The starting design was a nanobody that sat against its target, a glutaredoxin family protein from a Spirochaetota bacterium, mainly through its CDR3 loop.

Target sequence: MIENITFTYRDGSHDAGNVTVYALSTCGHCKRALNFLDSNSVKYRFVYVDLLPSEEKNKLKDYLVQKSNMYVAFPFLVIDDNTFFTGFIEEEWRRMLKLEK

Starting nanobody sequence: QVQLQESGGGLEQAGDSLRLSCAASGLISDDTRDGWFRQAPGKEREFVAYIRLIDGSTYYTNSVKGRFTISRDNAKNTVYLQMNSLKPEDTAVYYCARLIIRRLRGGGLAERYWGQGTQVTVSS

The two are predicted to dock like this:
Amino acid sequence: MIENITFTYRDGSHDAGNVTVYALSTCGHCKRALNFLDSNSVKYRFVYVDLLPSEEKNKLKDYLVQKSNMYVAFPFLVIDDNTFFTGFIEEEWRRMLKLEK
Amino acid sequence: QVQLQESGGGLEQAGDSLRLSCAASGLISDDTRDGWFRQAPGKEREFVAYIRLIDGSTYYTNSVKGRFTISRDNAKNTVYLQMNSLKPEDTAVYYCARLIIRRLRGGGLAERYWGQGTQVTVSS
């Protein structure tokens, strides 16, 4: 399902697993989330969902809802296909990514 | 922590029935869903059924509706999948899963936990 999506990869010394962020290119919370990851040297990948073709966007949204049983809102964080977080709450992201306080 | 241990898998013939069990204990939330996924060779793991712990409501993928029934024994912390009218296409490794959903101000969290899997094989 997601194999057709071209992700942008950000390298980093902190490996918290397979970290993926689904974002919108014009979303302030999404920009803060990506800046947060970069500032903490987290290895991750991301995609701007609003820049995908409509068919791929719809398939991706359906996939994320099915996997998480949550309403998909952005930023949407996935770790190892078994931790799902909607929204950006720095303290919660820090905990899930196993980052120092 | 969440502990999930499946049992009851095996070899069956088409048309037979089989019941899977999952001892499911540990962390829960107000919106916790225990259930089953399956993975056939060469395919992605797919949703089969879940039961919502707080109210017992159930959900099934279309291909198993009317044939499979999910249930829970709260006293034993055990989730069951009754599989009737088995078909060769039901052949897969079946995984017990717990999805813990928590809603937070400004966001939401879901965490899925997996069992080790149990093989179900249905011959024609």

With residues numbered sequentially along each chain, binder Gly108, Ala110 and Arg112 formed main-chain hydrogen bonds with Thr86, Phe84 and Asn82, respectively, on a target strand. Binder Leu104 rested on target Phe85, Ile89 and Glu92, Leu109 on target Phe85 and Met96, and Ala110 on target Met70 and Phe84. Binder Arg33 and Leu99 met the target loop residue Asn69. All structures, and all gains, losses and neutral effects described here, were estimated by computation rather than measured.

In trial 1, p.Arg102Met, p.Leu104Met and p.Gly108Arg together were expected to leave affinity about the same. Met102 removed a positive charge near target Arg95 but found no stable contact, while Met104 kept target Phe85 and Glu92 and lost Ile89. Arg108 retained the main-chain pairing with target Thr86 and added a hydrogen bond to it, but binder Arg112 stopped packing against target Asn82. Gains and losses may have cancelled, and the starting design was kept.

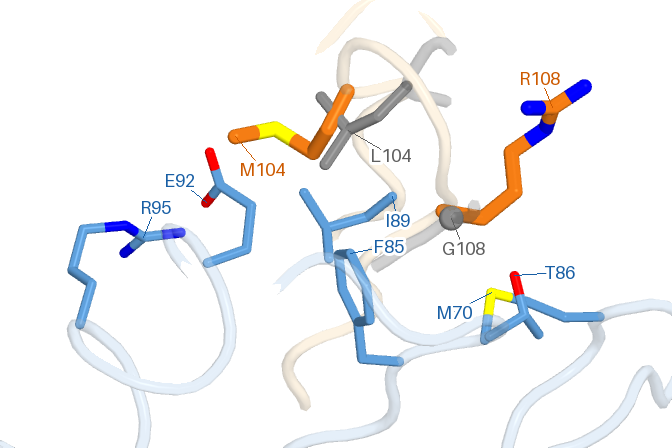
The changes p.Gly108Arg and p.Leu104Met are shown near target Phe85, Thr86, Ile89 and Glu92, with old side chains gray, new ones orange and target residues blue. Dashes in these pictures mark polar contacts in a single prediction; a bond that most other predictions lack is treated as absent in the text.

Trial 2 combined p.Gly106Phe, p.Gly108Leu and p.Leu109Asp and was expected to reduce affinity. The variant could not be placed reliably, so its contacts were unknown. Putting a carboxylate where leucine had covered target Phe85 and Met96 was a plausible cost, although either glycine replacement could also have disturbed the loop.

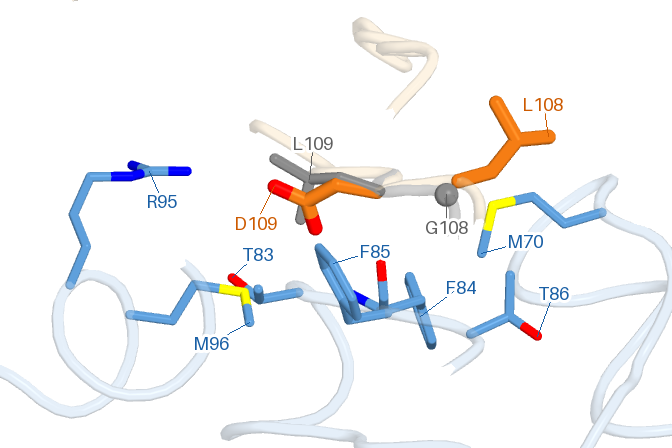
The changes p.Gly108Leu and p.Leu109Asp are overlaid on the earlier design's pose, beside target Phe85, Thr86 and Met96.

The single change in trial 3, p.Arg102Glu, was expected to reduce affinity. Binder Arg102 had lain near target Arg95, so reversing its charge might have seemed helpful, yet no dependable binding geometry emerged. The starting contacts did not explain this result.

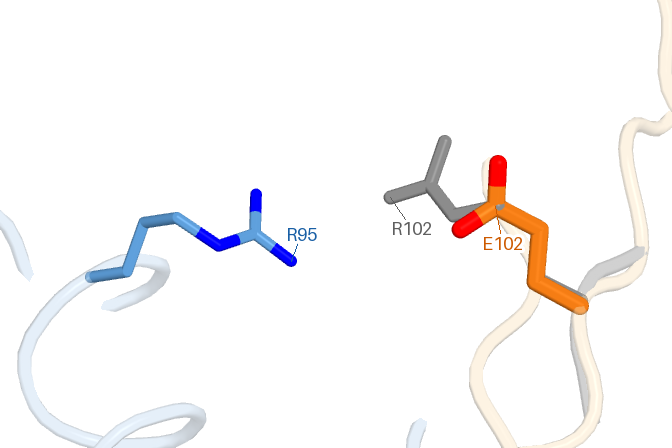
The change p.Arg102Glu is shown with target Arg95.

For p.Tyr50His, p.Leu99Arg and p.Gly107Asn in trial 4, the expectation was reduced affinity. Binder Leu99 had leaned on target Asn69, which Tyr50 only grazed, and Gly107 had skimmed the surface around target Thr86. A long, charged side chain at position 99 may have fitted poorly, but the pose was uncertain and the changes could not be separated.

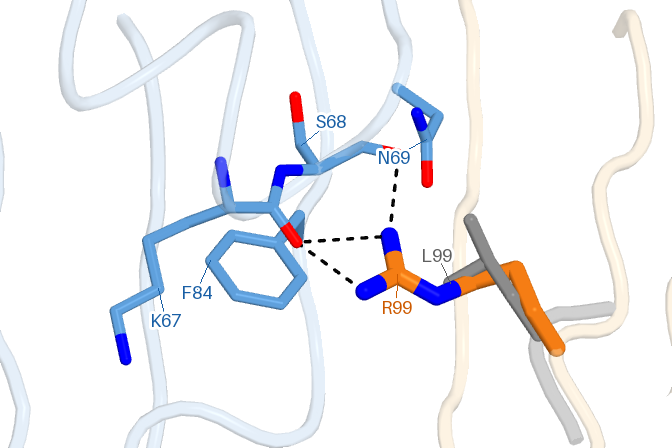
The change p.Leu99Arg is shown near target Lys67, Ser68 and Asn69.

Trial 5 introduced p.Arg33Gly, which was expected to have little effect on affinity. Removing this CDR1 side chain ended its packing against target Asn69, suggesting that the contact contributed little in the starting design. The change was not carried forward.

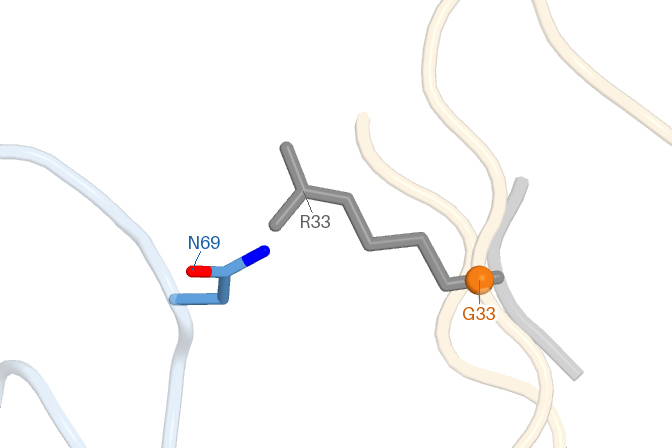
The change p.Arg33Gly is shown beside target Asn69.

In trial 6, p.Leu104Val, p.Gly108Ser and p.Leu109Asn were expected to reduce affinity. Both binder leucines had covered target Phe85. Shortening one and making the other polar probably weakened that hydrophobic cover, although the variant gave no trustworthy pose in which to check this.

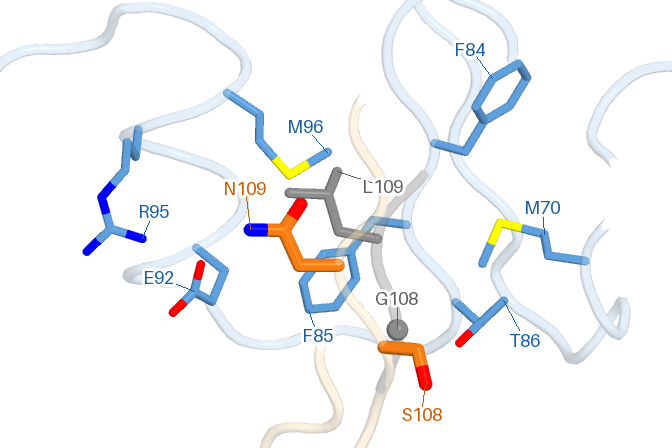
The changes p.Leu109Asn and p.Gly108Ser are shown with target Phe85, Thr86 and Met96.

With p.Gly107Tyr alone in trial 7, affinity was expected to stay essentially unchanged. Where glycine had made only glancing contact, the new ring settled on target Ile89, and the binder's Gly108 backbone gained a hydrogen bond to target Thr86. However, binder Leu104 lost its packing on target Phe85, Ile89 and Glu92, perhaps because the two side chains competed for space. The starting design remained the best design so far.

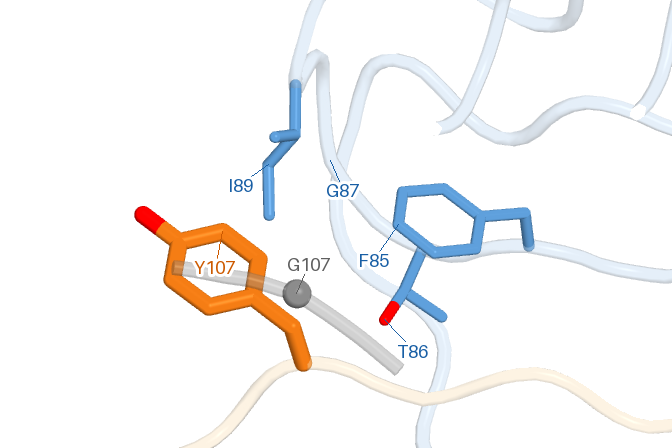
The change p.Gly107Tyr is shown near target Phe85, Thr86, Gly87 and Ile89.

Trial 8 brought together p.Gly108Trp, p.Ala110Ser and p.Glu111Asn, with an expected reduction in affinity. All lay in the segment running along the target strand, where Gly108 and Ala110 had supplied main-chain bonds. No pose was well supported. A bulky indole near target Thr86, or a hydroxyl against the nonpolar target Met70 and Phe84, could have upset the pairing.

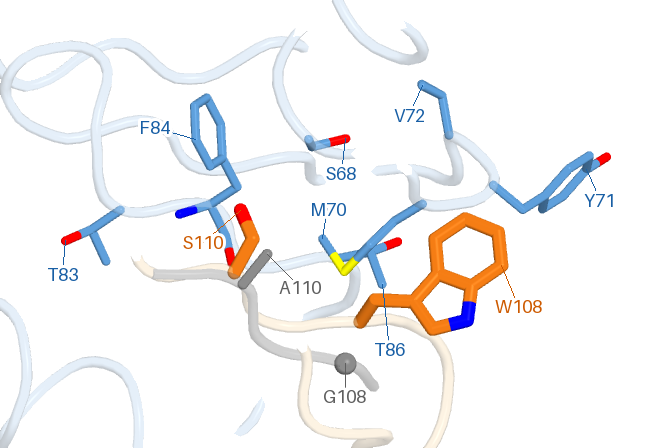
The changes p.Gly108Trp and p.Ala110Ser are superimposed on the earlier design's pose, near target Met70, Phe84 and Thr86.

The changes of trial 9, p.Arg105Tyr, p.Gly106Ser and p.Leu109Ile, were also expected to reduce affinity. Binder Arg105 and Gly106 had only brushed the target around Ile89, whereas Leu109 had been seated on target Phe85 and Met96. Isoleucine preserved hydrophobicity but branched closer to the backbone, so shape may have mattered. With the pose unresolved, lost flexibility at position 106 was equally possible.

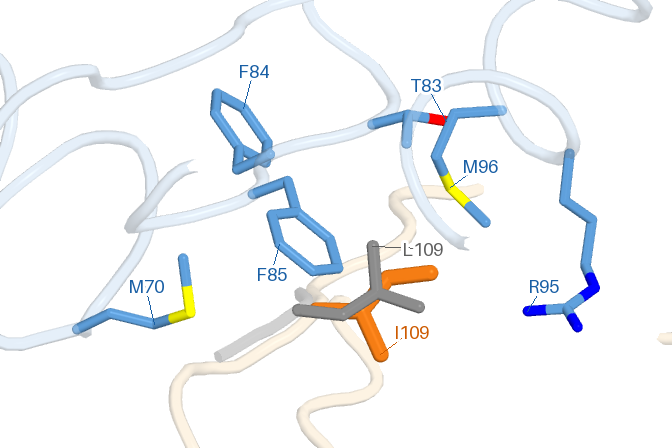
The change p.Leu109Ile is shown beside target Phe85 and Met96.

In trial 10, p.Glu111Ile was expected to be neutral for affinity and was not retained. Like glutamate, isoleucine made only marginal contact with target Asn82 and Thr83, which suggested that the charge at this position mattered little in this pose.

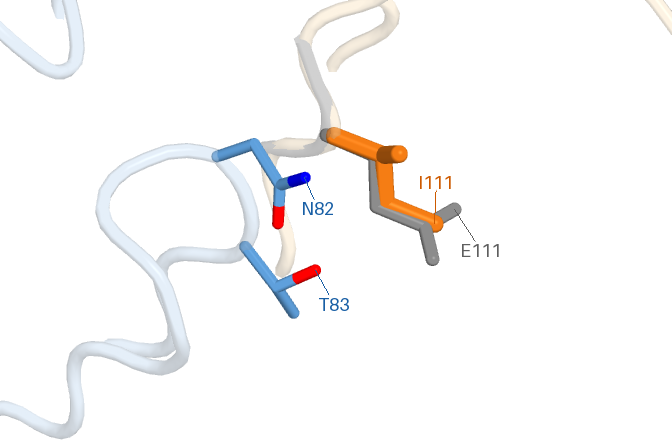
The change p.Glu111Ile is shown with target Asn82 and Thr83.

Trial 11 tested p.Gly108Pro, which was expected to reduce affinity. Glycine had bonded backbone to backbone with target Thr86, and the proline variant could not be positioned with confidence. Proline lacks an amide hydrogen and restricts the main chain, so it probably interfered with a pairing that arginine had preserved in trial 1.

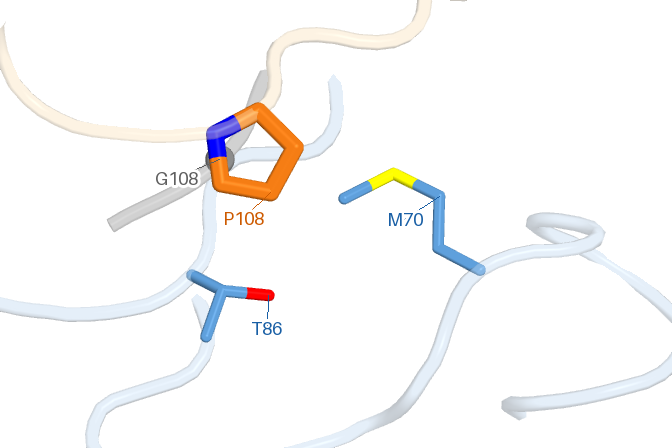
The change p.Gly108Pro is shown near target Met70 and Thr86.

Together, p.Arg33Asn, p.Arg105Val and p.Glu111Tyr in trial 12 were expected to reduce affinity. Binder Arg33 had rested on target Asn69, while Arg105 and Glu111 had scarcely reached the target. Positions 33 and 111 had each tolerated another replacement, and this variant's placement was unreliable, so the contacts offered no clear explanation.

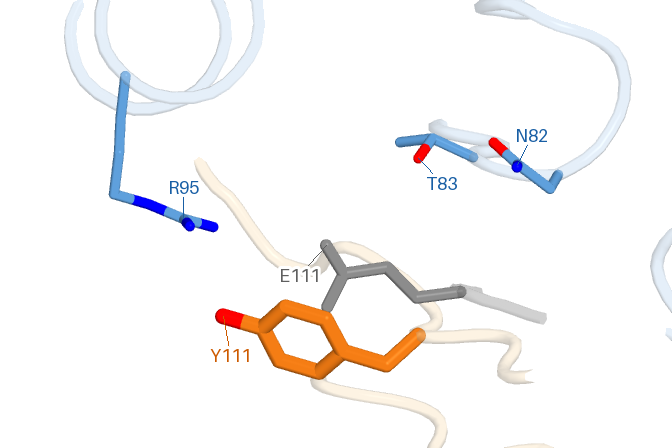
The change p.Glu111Tyr is overlaid on the earlier design's pose, with target Asn82, Thr83 and Arg95.

In trial 13, p.Leu99Thr was expected to enhance affinity greatly. The smaller, more polar threonine only lightly touched target Ser68 and Asn69, where leucine had packed against Asn69, and the gains appeared elsewhere. Binder Tyr50 now lay against target Asn69, and framework Phe47 against target Gln66. Framework Glu44 formed a hydrogen bond with target Tyr63 and was no longer near the like-charged target Glu3. Less bulk at position 99 may have let the nanobody's body settle against the target helix. This variant became the best design so far.

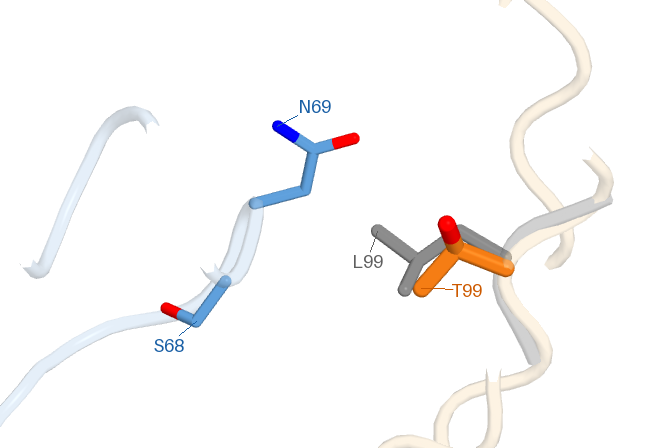
The change p.Leu99Thr is shown beside target Ser68 and Asn69.

Trial 14 added p.Leu104Ile, p.Gly107Tyr and p.Glu111Gln to that design and was expected to enhance affinity. Tyr107 spread across target Phe85, Thr86, Gly87 and Ile89, while Ile104 gave up Ile89 but held Phe85 and Glu92. Gln111 kept the hydrogen bond and packing with target Thr83 that glutamate had made in the Thr99 design. Binder Arg105 gained packing on target Ile89, and Gly108 a further hydrogen bond to target Thr86. Meanwhile, binder Leu109 lost target Met96, and Arg102 lost both a salt bridge with target Glu92 and its proximity to target Arg95.

Unlike in trial 7, positions 104 and 107 packed on the target at the same time. This may have underlain the gain, although no single change could be credited. All three were carried forward.

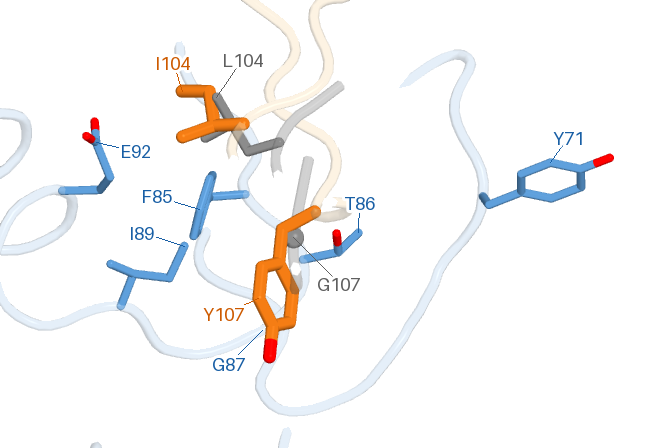
The changes p.Gly107Tyr and p.Leu104Ile are shown with target Phe85, Thr86, Gly87, Ile89 and Glu92.

In trial 15, p.Leu109Phe was expected to reduce affinity relative to the best design so far. Phenylalanine kept leucine's contact with target Phe85 and also reached Met96, but binder Thr99 lost the packing on target Asn69 that it had by then acquired. The larger ring may have shifted the binder, making a local contact at the expense of the wider fit. Leucine was retained.

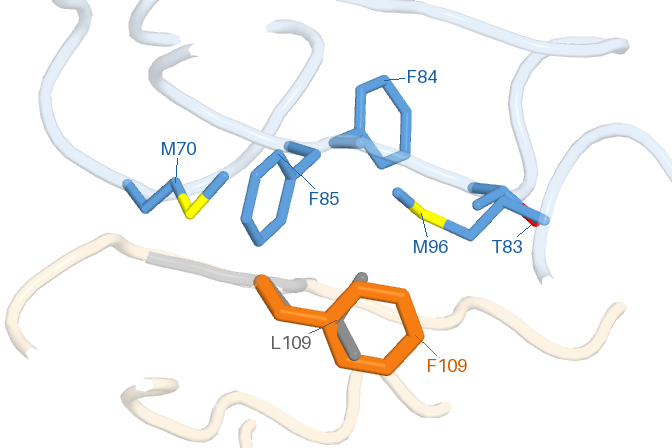
The change p.Leu109Phe is shown near target Phe85 and Met96.

Trial 16 combined p.Tyr50Ser, p.Ala110Leu and p.Gln111His and was expected to reduce affinity sharply. The changes removed the ring lying on target Asn69, enlarged the side chain against target Met70 and Phe84, and replaced the residue bonded to target Thr83. No credible pose resulted. Crowding at position 110 could have pried apart the strand pairing, but any of the three may have contributed.

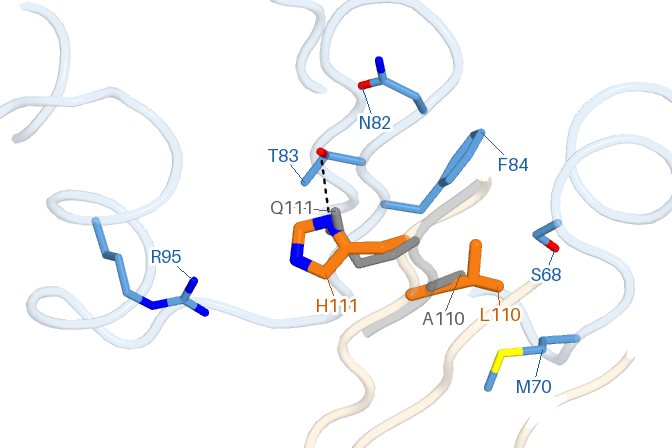
The changes p.Ala110Leu and p.Gln111His are shown beside target Met70, Thr83 and Phe84.

The best design overall came from trial 14 and carried p.Leu99Thr, p.Leu104Ile, p.Gly107Tyr and p.Glu111Gln. Its interface was modelled with confidence, and these changes together were expected to enhance affinity greatly over the start.

Final nanobody sequence: QVQLQESGGGLEQAGDSLRLSCAASGLISDDTRDGWFRQAPGKEREFVAYIRLIDGSTYYTNSVKGRFTISRDNAKNTVYLQMNSLKPEDTAVYYCARTIIRRIRGYGLAQRYWGQGTQVTVSS

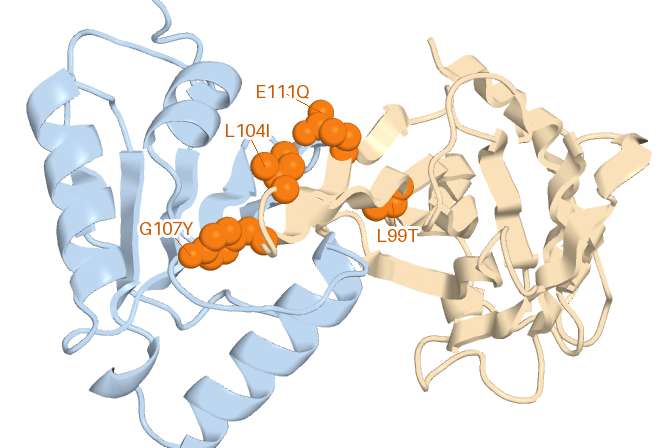
The whole final complex is shown with the target pale blue, the binder pale orange and side chains that differ from the start as orange spheres.

Against this target, the predictions favored a CDR3 whose backbone at positions 108, 110 and 112 paired with the target strand from Asn82 to Thr86. The preferred design kept glycine at 108, a small alanine at 110 against target Met70 and Phe84, and an arginine at 112 bonded to the backbone of target Lys67 and Ser68, with a hydrogen-bonding side chain at 111 for target Thr83. It covered the hydrophobic patch around target Phe85 and Ile89 with an aliphatic residue at 104, tyrosine at 107 and leucine at 109. The clearest single preference was for a compact threonine at 99, which came with contacts from binder Glu44, Phe47 and Tyr50 to target Tyr63, Gln66 and Asn69, respectively.

The predictions disfavored proline at binder position 108, glutamate at 102 and phenylalanine at 109, each tested alone. Other replacements of Leu109, and any tried at Gly106 or Ala110, also fared poorly, although that evidence came only from combined changes.